The target is coenzyme PQQ synthesis protein D (PqqD) from Pseudonocardiaceae.

Target sequence: MTLRPRTQVSMTRAEDGMVVLDERTGRYWQLNSTAAYVLERLTAGDTADQIAERIAASAGVDVADVRSDVDVFVGHLRSADLIAG

Starting antibody Fv, numbered sequentially along each chain: VH: EVQLVESGGDLVKPGGSLKLSCAASRFWFFVYDMSWVRQTPDKRLEWVATISFQGRETYYPDSVKGRFTISRDNAKNTLYLQMSSLRSEDTAMYYCARLLEGYMEYWGQGTSVTVSS VL: DVVMTQTPLSLPVSLGDQASISCRSSQSLVDSDGDNMLHWYLQKPGQSPKVLMYKASNRASGVSDRFSGSGSGTDFTLKISRVEAEDLGVYFCSQSVQFPWTFGAGTKLELK

Folding the sequences together gives this model.
């Protein structure tokens, strides 16, 4: 699965995370550092599996548990029409 | 394993207030929509409130709207239910639940609220 | 409000029996994606409810394949192919197609 941000979406670094703006609608999302990392890796072409593996290895936790949380986050991005793929 | 632990249930008089907490751990609390569901003494289940993962959208049935407020603190991994103007019919076991695709995927152990003179 | 009606309210069984529980809704539970937003929960004695089935026919993680769910629209069935002691408790159906989300009254699966 290859995901990319839609062309009307802008991403701006904030103190401890990121602000994602849909420039077409004016809606915005405030992401914490973990969510920002996931979105940045998705836009760089990483798969959800690759992202979950890196986070799980870094945090010393089960990749399957992280993968579930990543899937929920990606689902939110799709439902808000922020990414395509 | 997902962990949800409710607290703050108590015996209160009608008209009183109470704030429930639900401590979440071992999952990314900030990505999940959350609900409160209560079980009344006759063992029926009633949905009480839902809050979106960012905390921006809240939903209530008419039975509690205007009296209960669901909130969350994603930095503390904690869900709250502020209850006011309590009535005897609010007597129940209160559960917090992690939502997935509109169903209550995981439930806590519950905290007991009794509203009695 | 969507009314959820479960039958029977009490279902006495012997271990090894096949069991069938009905849940009917006053309105269609099909959402805009075509999914049946009907879910089943089991509450074992002394425990909190636990998800058993979601979107009518999908088993939750760790649920035995002795459980199957079927139906669509307004008429749904949960079947247990061979009842074991661990299956005893109260089964609730619920809908999440529209607010307020509502539950059936429950079906108590108990030994004869």
């Amino acid at each position: 699965m290859t995901l990319r941000p839609r062309t009307q979406v802008s991403m701006t670094r904030a103190e401890d995370g990121m602000v994602v703006l849909d420039e077409r609608t004016g809606r915005y999302w405030q992401l914490n550092s973990t969510a920002a990392y996931v979105l940045e890796r998705l836009t760089a072409g990483d798969t959800a599996d690759q992202i979950a593996e890196r986070i799980a290895a870094s945090a010393g936790v089960d990749v399957a548990d992280v993968r579930s949380d990543v899937d929920v986050f990606v689902g939110h991005l799709r439902s808000a029409d922020l990414i395509a793929g | 394993e997902v962990q949800l632990v409710e607290s703050g249930g108590d015996l209160v008089k009608p008209g009183g207030s109470l704030k429930l907490s639900c401590a979440a751990s071992r999952f990314w609390f900030f990505v999940y929509d959350m609900s409160w569901v209560r079980q009344t003494p006759d063992k029926r289940l009633e949905w009480v409130a839902t809050i979106s993962f960012q905390g921006r959208e809240t939903y209530y049935p008419d039975s509690v709207k205007g009296r209960f407020t669901i909130s969350r603190d994603n930095a503390k991994n904690t869900l709250y239910l502020q209850m006011s103007s309590l009535r005897s019919e609010d007597t129940a076991m209160y559960y917090c639940a992690r939502l997935l695709e509109g169903y209550m995927e995981y439930w806590g152990q519950g905290t007991s609220v009794t509203v009695s003179s | 409000d969507v009314v959820m009606t479960q039958t029977p309210l009490s279902l006495p069984v012997s271990l090894g029996d096949q069991a069938s529980i009905s849940c009917r809704s006053s309105q269609s539970l099909v959402d805009s994606d075509g999914d049946n937003m009907l879910h089943w929960y089991l509450q074992k004695p002394g425990q909190s409810p636990k998800v058993l089935m979601y979107k009518a026919s999908n088993r939750a993680s760790g649920v035995s394949d002795r459980f199957s769910g079927s139906g669509s629209g307004t008429d749904f069935t949960l079947k247990i192919s061979r009842v074991e002691a661990e299956d005893l408790g109260v089964y609730f159906c619920s809908q999440s197609v529209q607010f307020p989300w509502t539950f059936g009254a429950g079906t108590k699966l108990e030994l004869k």

Every structure and change in binding described here is a computer's prediction, not an experimental observation.

What happens with F to L at position 53 of VH, where the ring rests against target H76? The variant ranks lower and is set aside. It has no reliable placement on the target, but leucine probably cannot replace a flat ring against histidine.

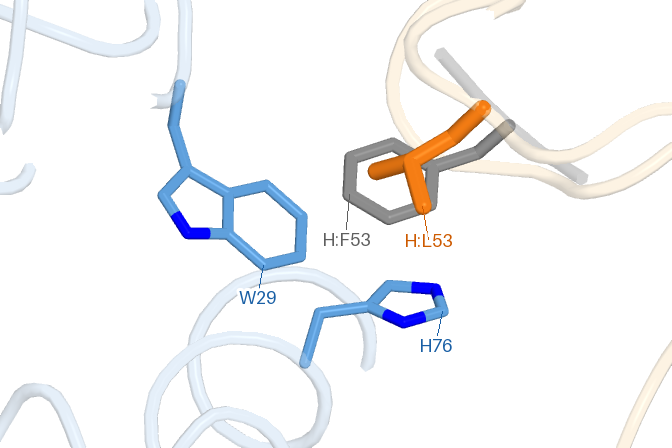
VH F to L at position 53, with the old side chain gray, the new one orange, and target W29 and H76 blue. Dashes in these pictures mark polar contacts in a single prediction; only those that persist from model to model count as bonds in the text.

Does E to H at position 105 of VH matter, when this CDR-H3 glutamate makes no lasting target contact? It is expected to enhance affinity and is kept. The histidine makes no lasting contact either, so the contacts leave the gain unexplained.

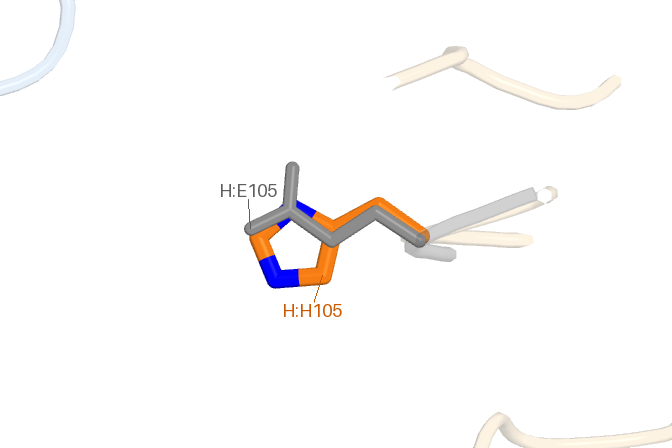
VH E to H at position 105, with no target residue close enough to show.

In VH CDR-H1, W28 nestles among target T34, V38, I55, V66, D69 and V70, F30 meets target N32 and A35, and V31 meets target V72, F73 and H76. What comes of W to Y at position 28, F to K at position 30 and V to L at position 31? The design ranks far lower, with no dependable binding arrangement. Polar groups may suit this largely nonpolar surface poorly, though no single mutation can be blamed.

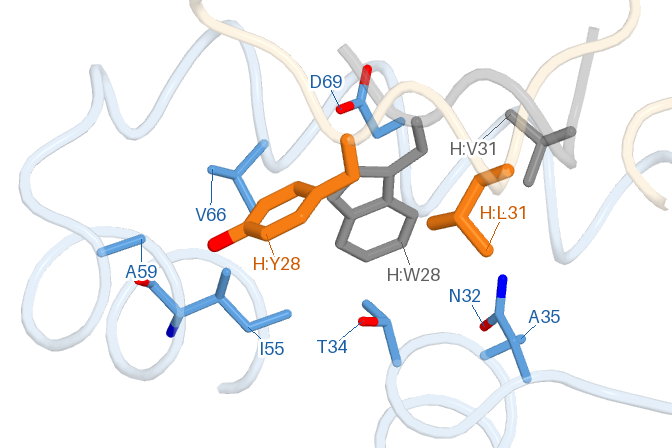
VH W to Y at position 28 and V to L at position 31, near target T34, I55, V66 and D69.

VH Y32 hydrogen-bonds to target D69, which VH R98 grazes. How do VH F to L at position 30, Y to F at position 32 and R to M at position 98 fare? They are expected to reduce affinity sharply, and the pose is uncertain. Target D69 plausibly misses the hydroxyl and nearby positive charge, and the lost ring may also count.

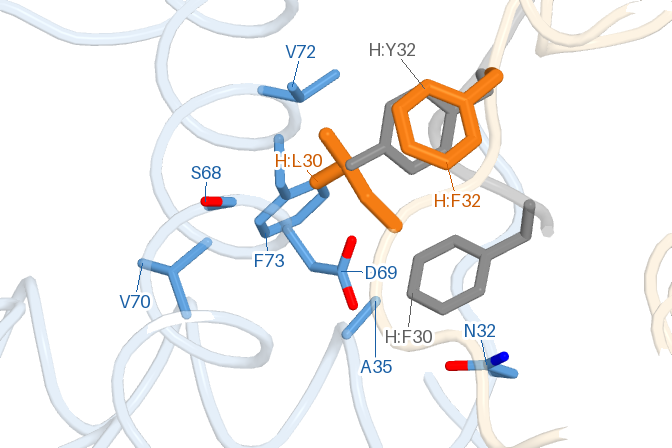
VH F to L at position 30 and Y to F at position 32, overlaid on the earlier pose beside target N32, A35 and D69.

VH F53 now touches target W29 and H76, and VH R56 hydrogen-bonds to the backbone of target Y28. What about VH W to N at position 28, F to Y at position 53 and R to W at position 56? This step ranks far lower, without a trustworthy pose. Small, polar asparagine probably underfills the tryptophan's pocket, and the arginine's bonding group is gone too.

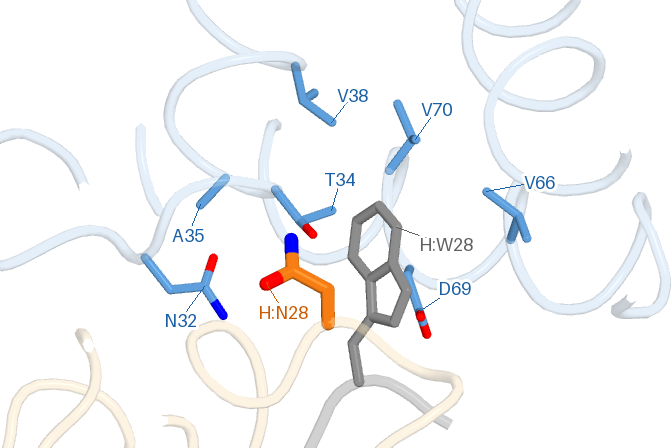
VH W to N at position 28, among target T34, V38, V66 and V70.

What if that pocket gets VH W to F at position 28, alongside VH L to S at position 100, which brushes target V72, and VL V to L at position 97, outside the interface? The result ranks higher and becomes the best design so far. VH F28 keeps the same neighbours and the backbone hydrogen bond to target D69, while the other new residues make no stable contact. VH R26, F30 and V31 gain packing against target V61, F73 and H76, respectively. A smaller ring may let the loop settle closer, but the three mutations share the credit.

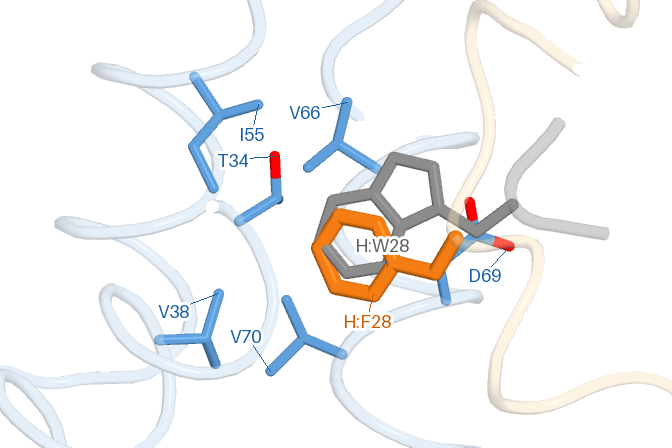
VH W to F at position 28, among target V38, I55, V66 and V70.

VH R26 also hydrogen-bonds to the backbone of target G60, and VH Q54 leans on target W29. Where do VH R to Y at position 26, F to L at position 30 and Q to V at position 54 lead? They rank far lower, and no clear pose emerges. Losing both the arginine's bond and the ring could loosen CDR-H1.

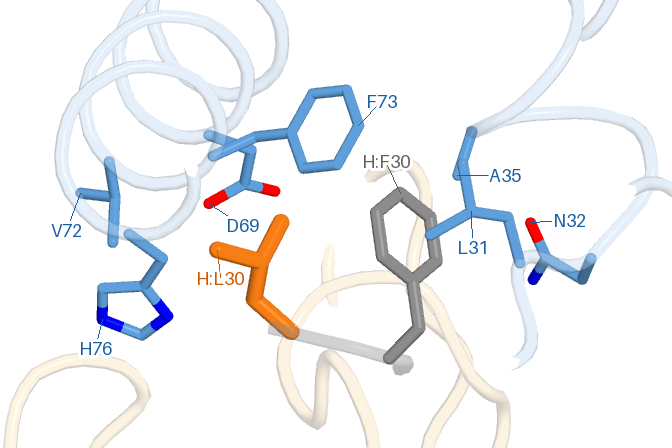
VH F to L at position 30, near target N32, A35 and F73.

What does one added hydroxyl do, with VH F to Y at position 28, amid target V38, I55, V66 and V70? It is expected to reduce affinity greatly. The pose is unresolved, but the likely cost is burying a polar group among hydrocarbon side chains.

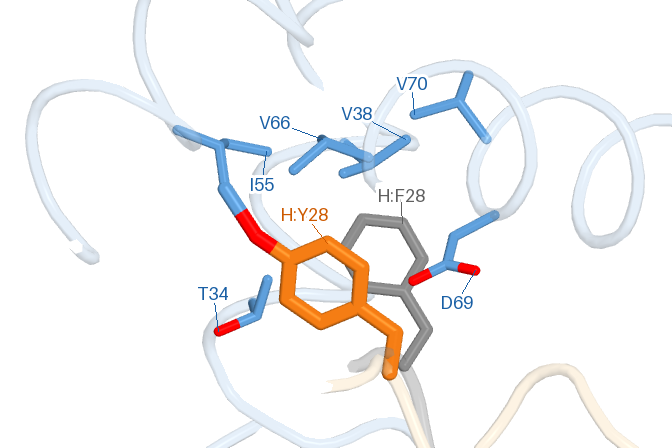
VH F to Y at position 28, among target V38, I55, V66 and V70.

And VH R to L at position 26, F to Y at position 30 and F to L at position 53, whose partners include target G60, F73 and H76, respectively? The combination ranks far lower and cannot be placed reliably. Leucine 53 already ranks lower alone, and the CDR-H1 mutations may add to that.

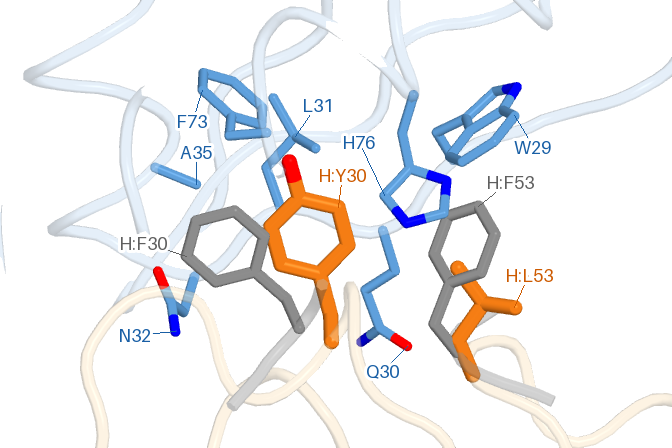
VH F to Y at position 30 and F to L at position 53, near target W29, N32, F73 and H76.

How does the target helix bearing D69, V72 and F73 respond when its partners grow, through VH F to Y at position 30, V to L at position 31 and Y to W at position 32? Expected affinity is much reduced, with no convincing pose. Crowding is a plausible cause, as is losing the tyrosine's bond to target D69.

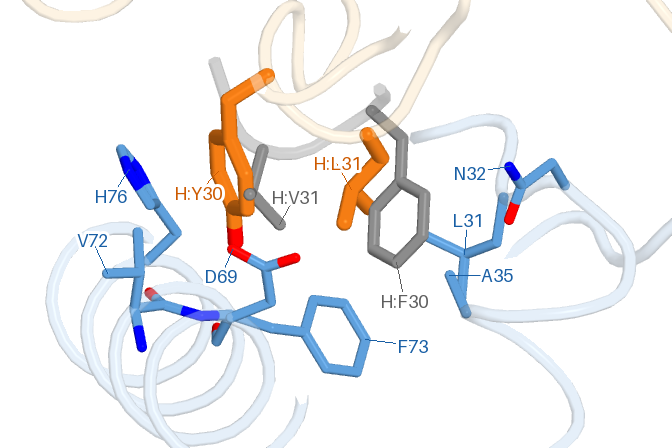
VH V to L at position 31 and F to Y at position 30, near target N32, V72, F73 and H76.

What follows from VH F to W at position 28, in the pocket, with VH S to D at position 52 and H to E at position 105, both clear of the target? The design ranks lower. Tryptophan meets the same pocket residues and the other two remain unengaged, but the packing gained by VH R26, F30 and V31 disappears. This fits a loop that seats better with phenylalanine, without proving it.

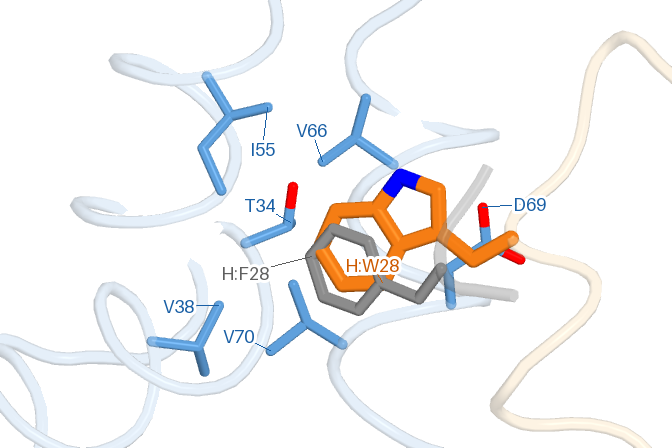
VH F to W at position 28, among target V38, I55, V66 and V70.

What of VH F to H at position 30, F to R at position 53 and R to A at position 56, where the old residues reach target F73, W29 and Y28, respectively? This step ranks far lower, and its contacts are uncertain. It probably suffers from trading two nonpolar rings for polar groups and dropping a hydrogen bond.

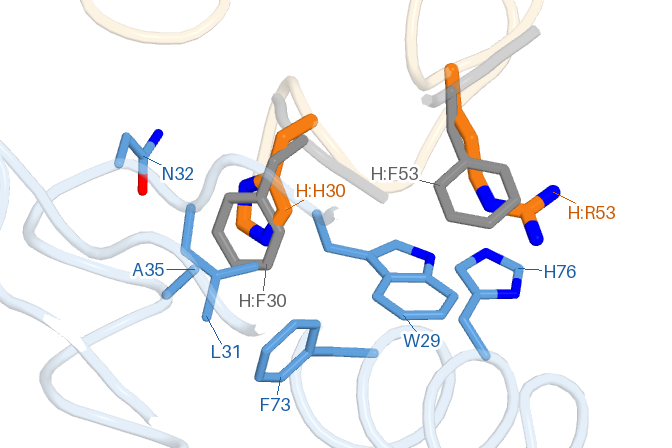
VH F to H at position 30 and F to R at position 53, near target W29, F73 and H76.

How about VH R to A at position 26, F to H at position 28 and F to G at position 30, which engage target G60, the pocket and target A35? A large reduction in affinity is expected, with no settled pose. The loop presumably loses too much nonpolar surface, and glycine may make it floppier.

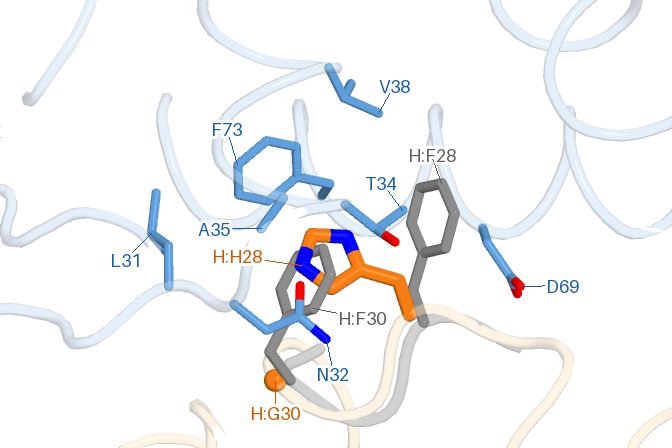
VH F to H at position 28 and F to G at position 30, overlaid on the earlier pose beside target A35, V38 and F73.

What does VH R to G at position 26 do alone, given the arginine's contacts with target G60 and V61? It ranks far lower. Glycine holds no lasting contact, suggesting that arginine tethers this end of the loop, although added flexibility could also matter.

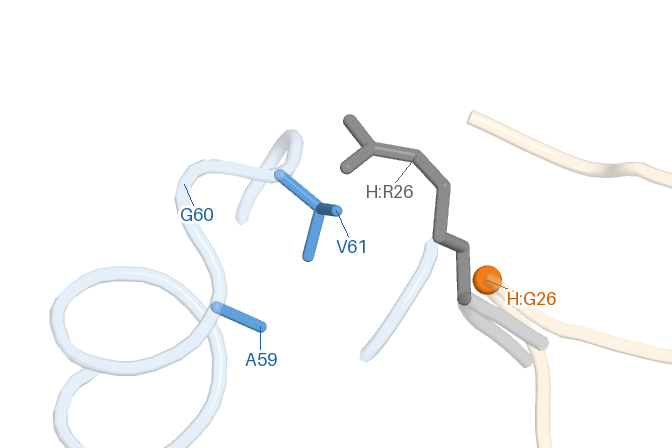
VH R to G at position 26, beside target A59, G60 and V61.

VH F27 only skims target D69. What results from VH F to Y at position 27, with F to N at position 28 in the pocket and V to T at position 31 against target V72 and F73? These are expected to reduce affinity steeply, leaving the pose in doubt. The latter two put polar groups on nonpolar surfaces, a likely penalty.

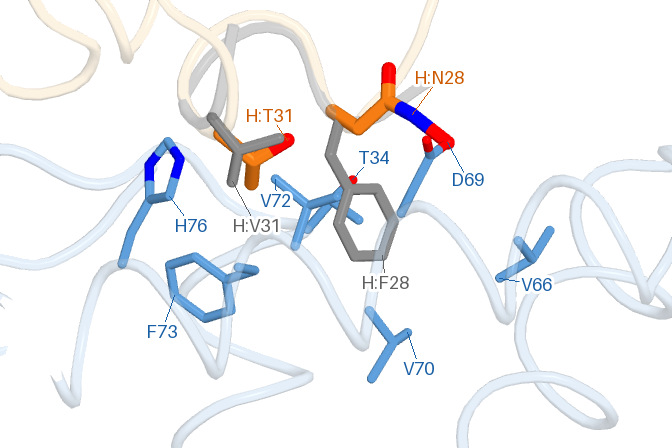
VH F to N at position 28 and V to T at position 31, near target V66, V70, V72 and F73.

What if VH F to Y at position 27 comes instead with V to W at position 31 and F to H at position 53, both neighbours of target H76? The variant ranks far lower and lacks a credible pose. Tryptophan may be too bulky for the valine's space, and histidine may pack less well than phenylalanine.

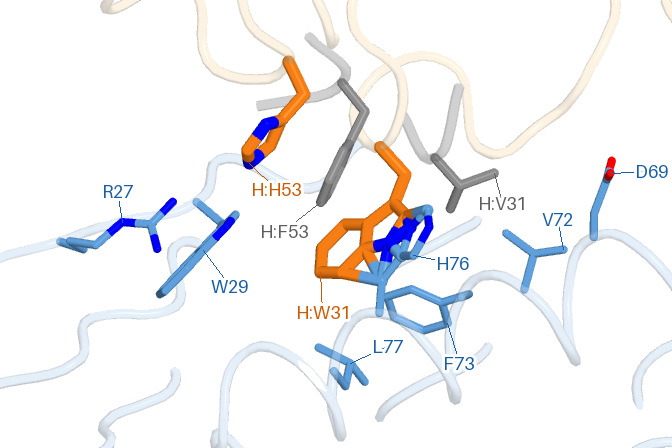
VH V to W at position 31 and F to H at position 53, near target W29, V72, F73 and H76.

Does anything shift with VH E to D at position 57, VH G to K at position 102 and VL D to N at position 35, all at sites without lasting target contact? Together they are expected to enhance affinity, and they join the best design so far. None engages the target directly, but VH F30 gains target T34, and target N32 exchanges its hydrogen bond with VH N77 for one with the backbone of VH N74. Altered loop shape or a more positive charge may be responsible.

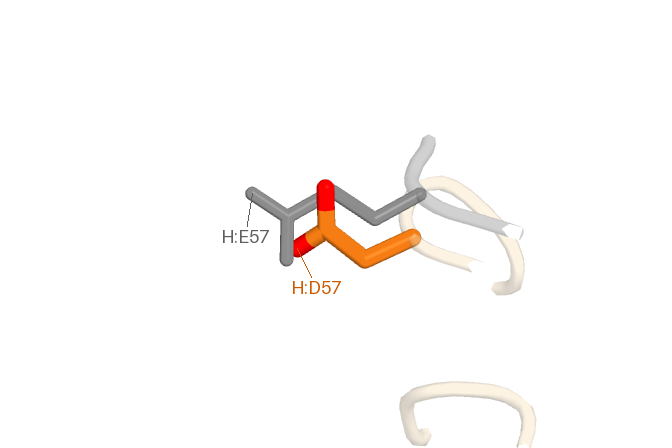
VH E to D at position 57, with no target residue close enough to show.

Does anything shift with VH M to L at position 104, VL D to N at position 33 and VL W to F at position 101, likewise off the interface? The design ranks about the same, so they are not kept. The new residues also stay unengaged, which may explain the tolerance.

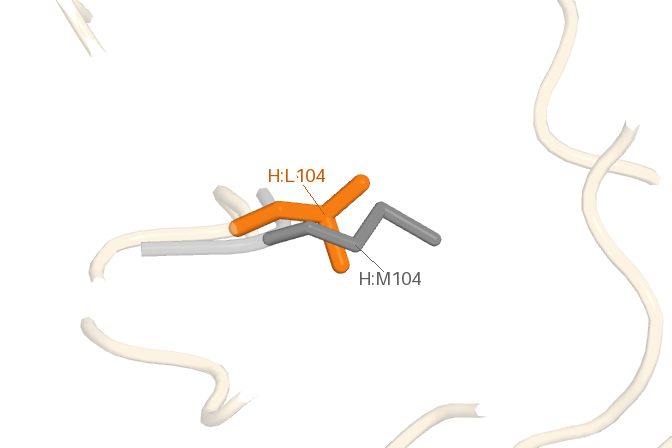
VH M to L at position 104, with no target residue close enough to show.

The best design overall carries VH F28, D57, S100, K102 and H105 with VL N35 and L97. It ranks far higher than the start, and its interface is predicted with moderate confidence.

Final sequence: VH: EVQLVESGGDLVKPGGSLKLSCAASRFFFFVYDMSWVRQTPDKRLEWVATISFQGRDTYYPDSVKGRFTISRDNAKNTLYLQMSSLRSEDTAMYYCARLSEKYMHYWGQGTSVTVSS VL: DVVMTQTPLSLPVSLGDQASISCRSSQSLVDSDGNNMLHWYLQKPGQSPKVLMYKASNRASGVSDRFSGSGSGTDFTLKISRVEAEDLGVYFCSQSLQFPWTFGAGTKLELK

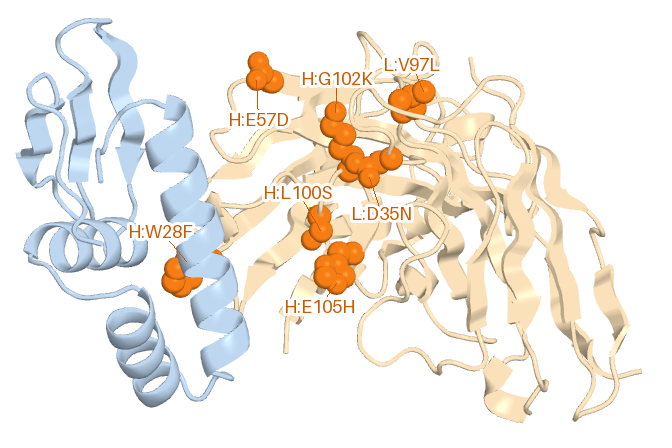
The final complex, with the target pale blue, the binder pale orange and the mutated side chains as orange spheres.

So what does PqqD want from a binder? The predictions favor an interface centred on VH CDR-H1: phenylalanine at 28 in the nonpolar pocket, phenylalanine at 30 against target A35 and F73, compact valine at 31, and tyrosine at 32 bonding to target D69. Alongside, they favor VH F53 against target W29 and H76 and VH R56 bonding to the target backbone. They also favor keeping VH R26, although it is not among the final model's main contacts. Single mutations support the choices at VH 26, 28 and 53, while the rest are inferred from combinations.

The predictions disfavor a polar group at VH 28, even one hydroxyl, as well as leucine at 53 and glycine at 26, and probably extra bulk or polarity at 30 and 31. They favor preserving this aromatic core and varying the positions around it.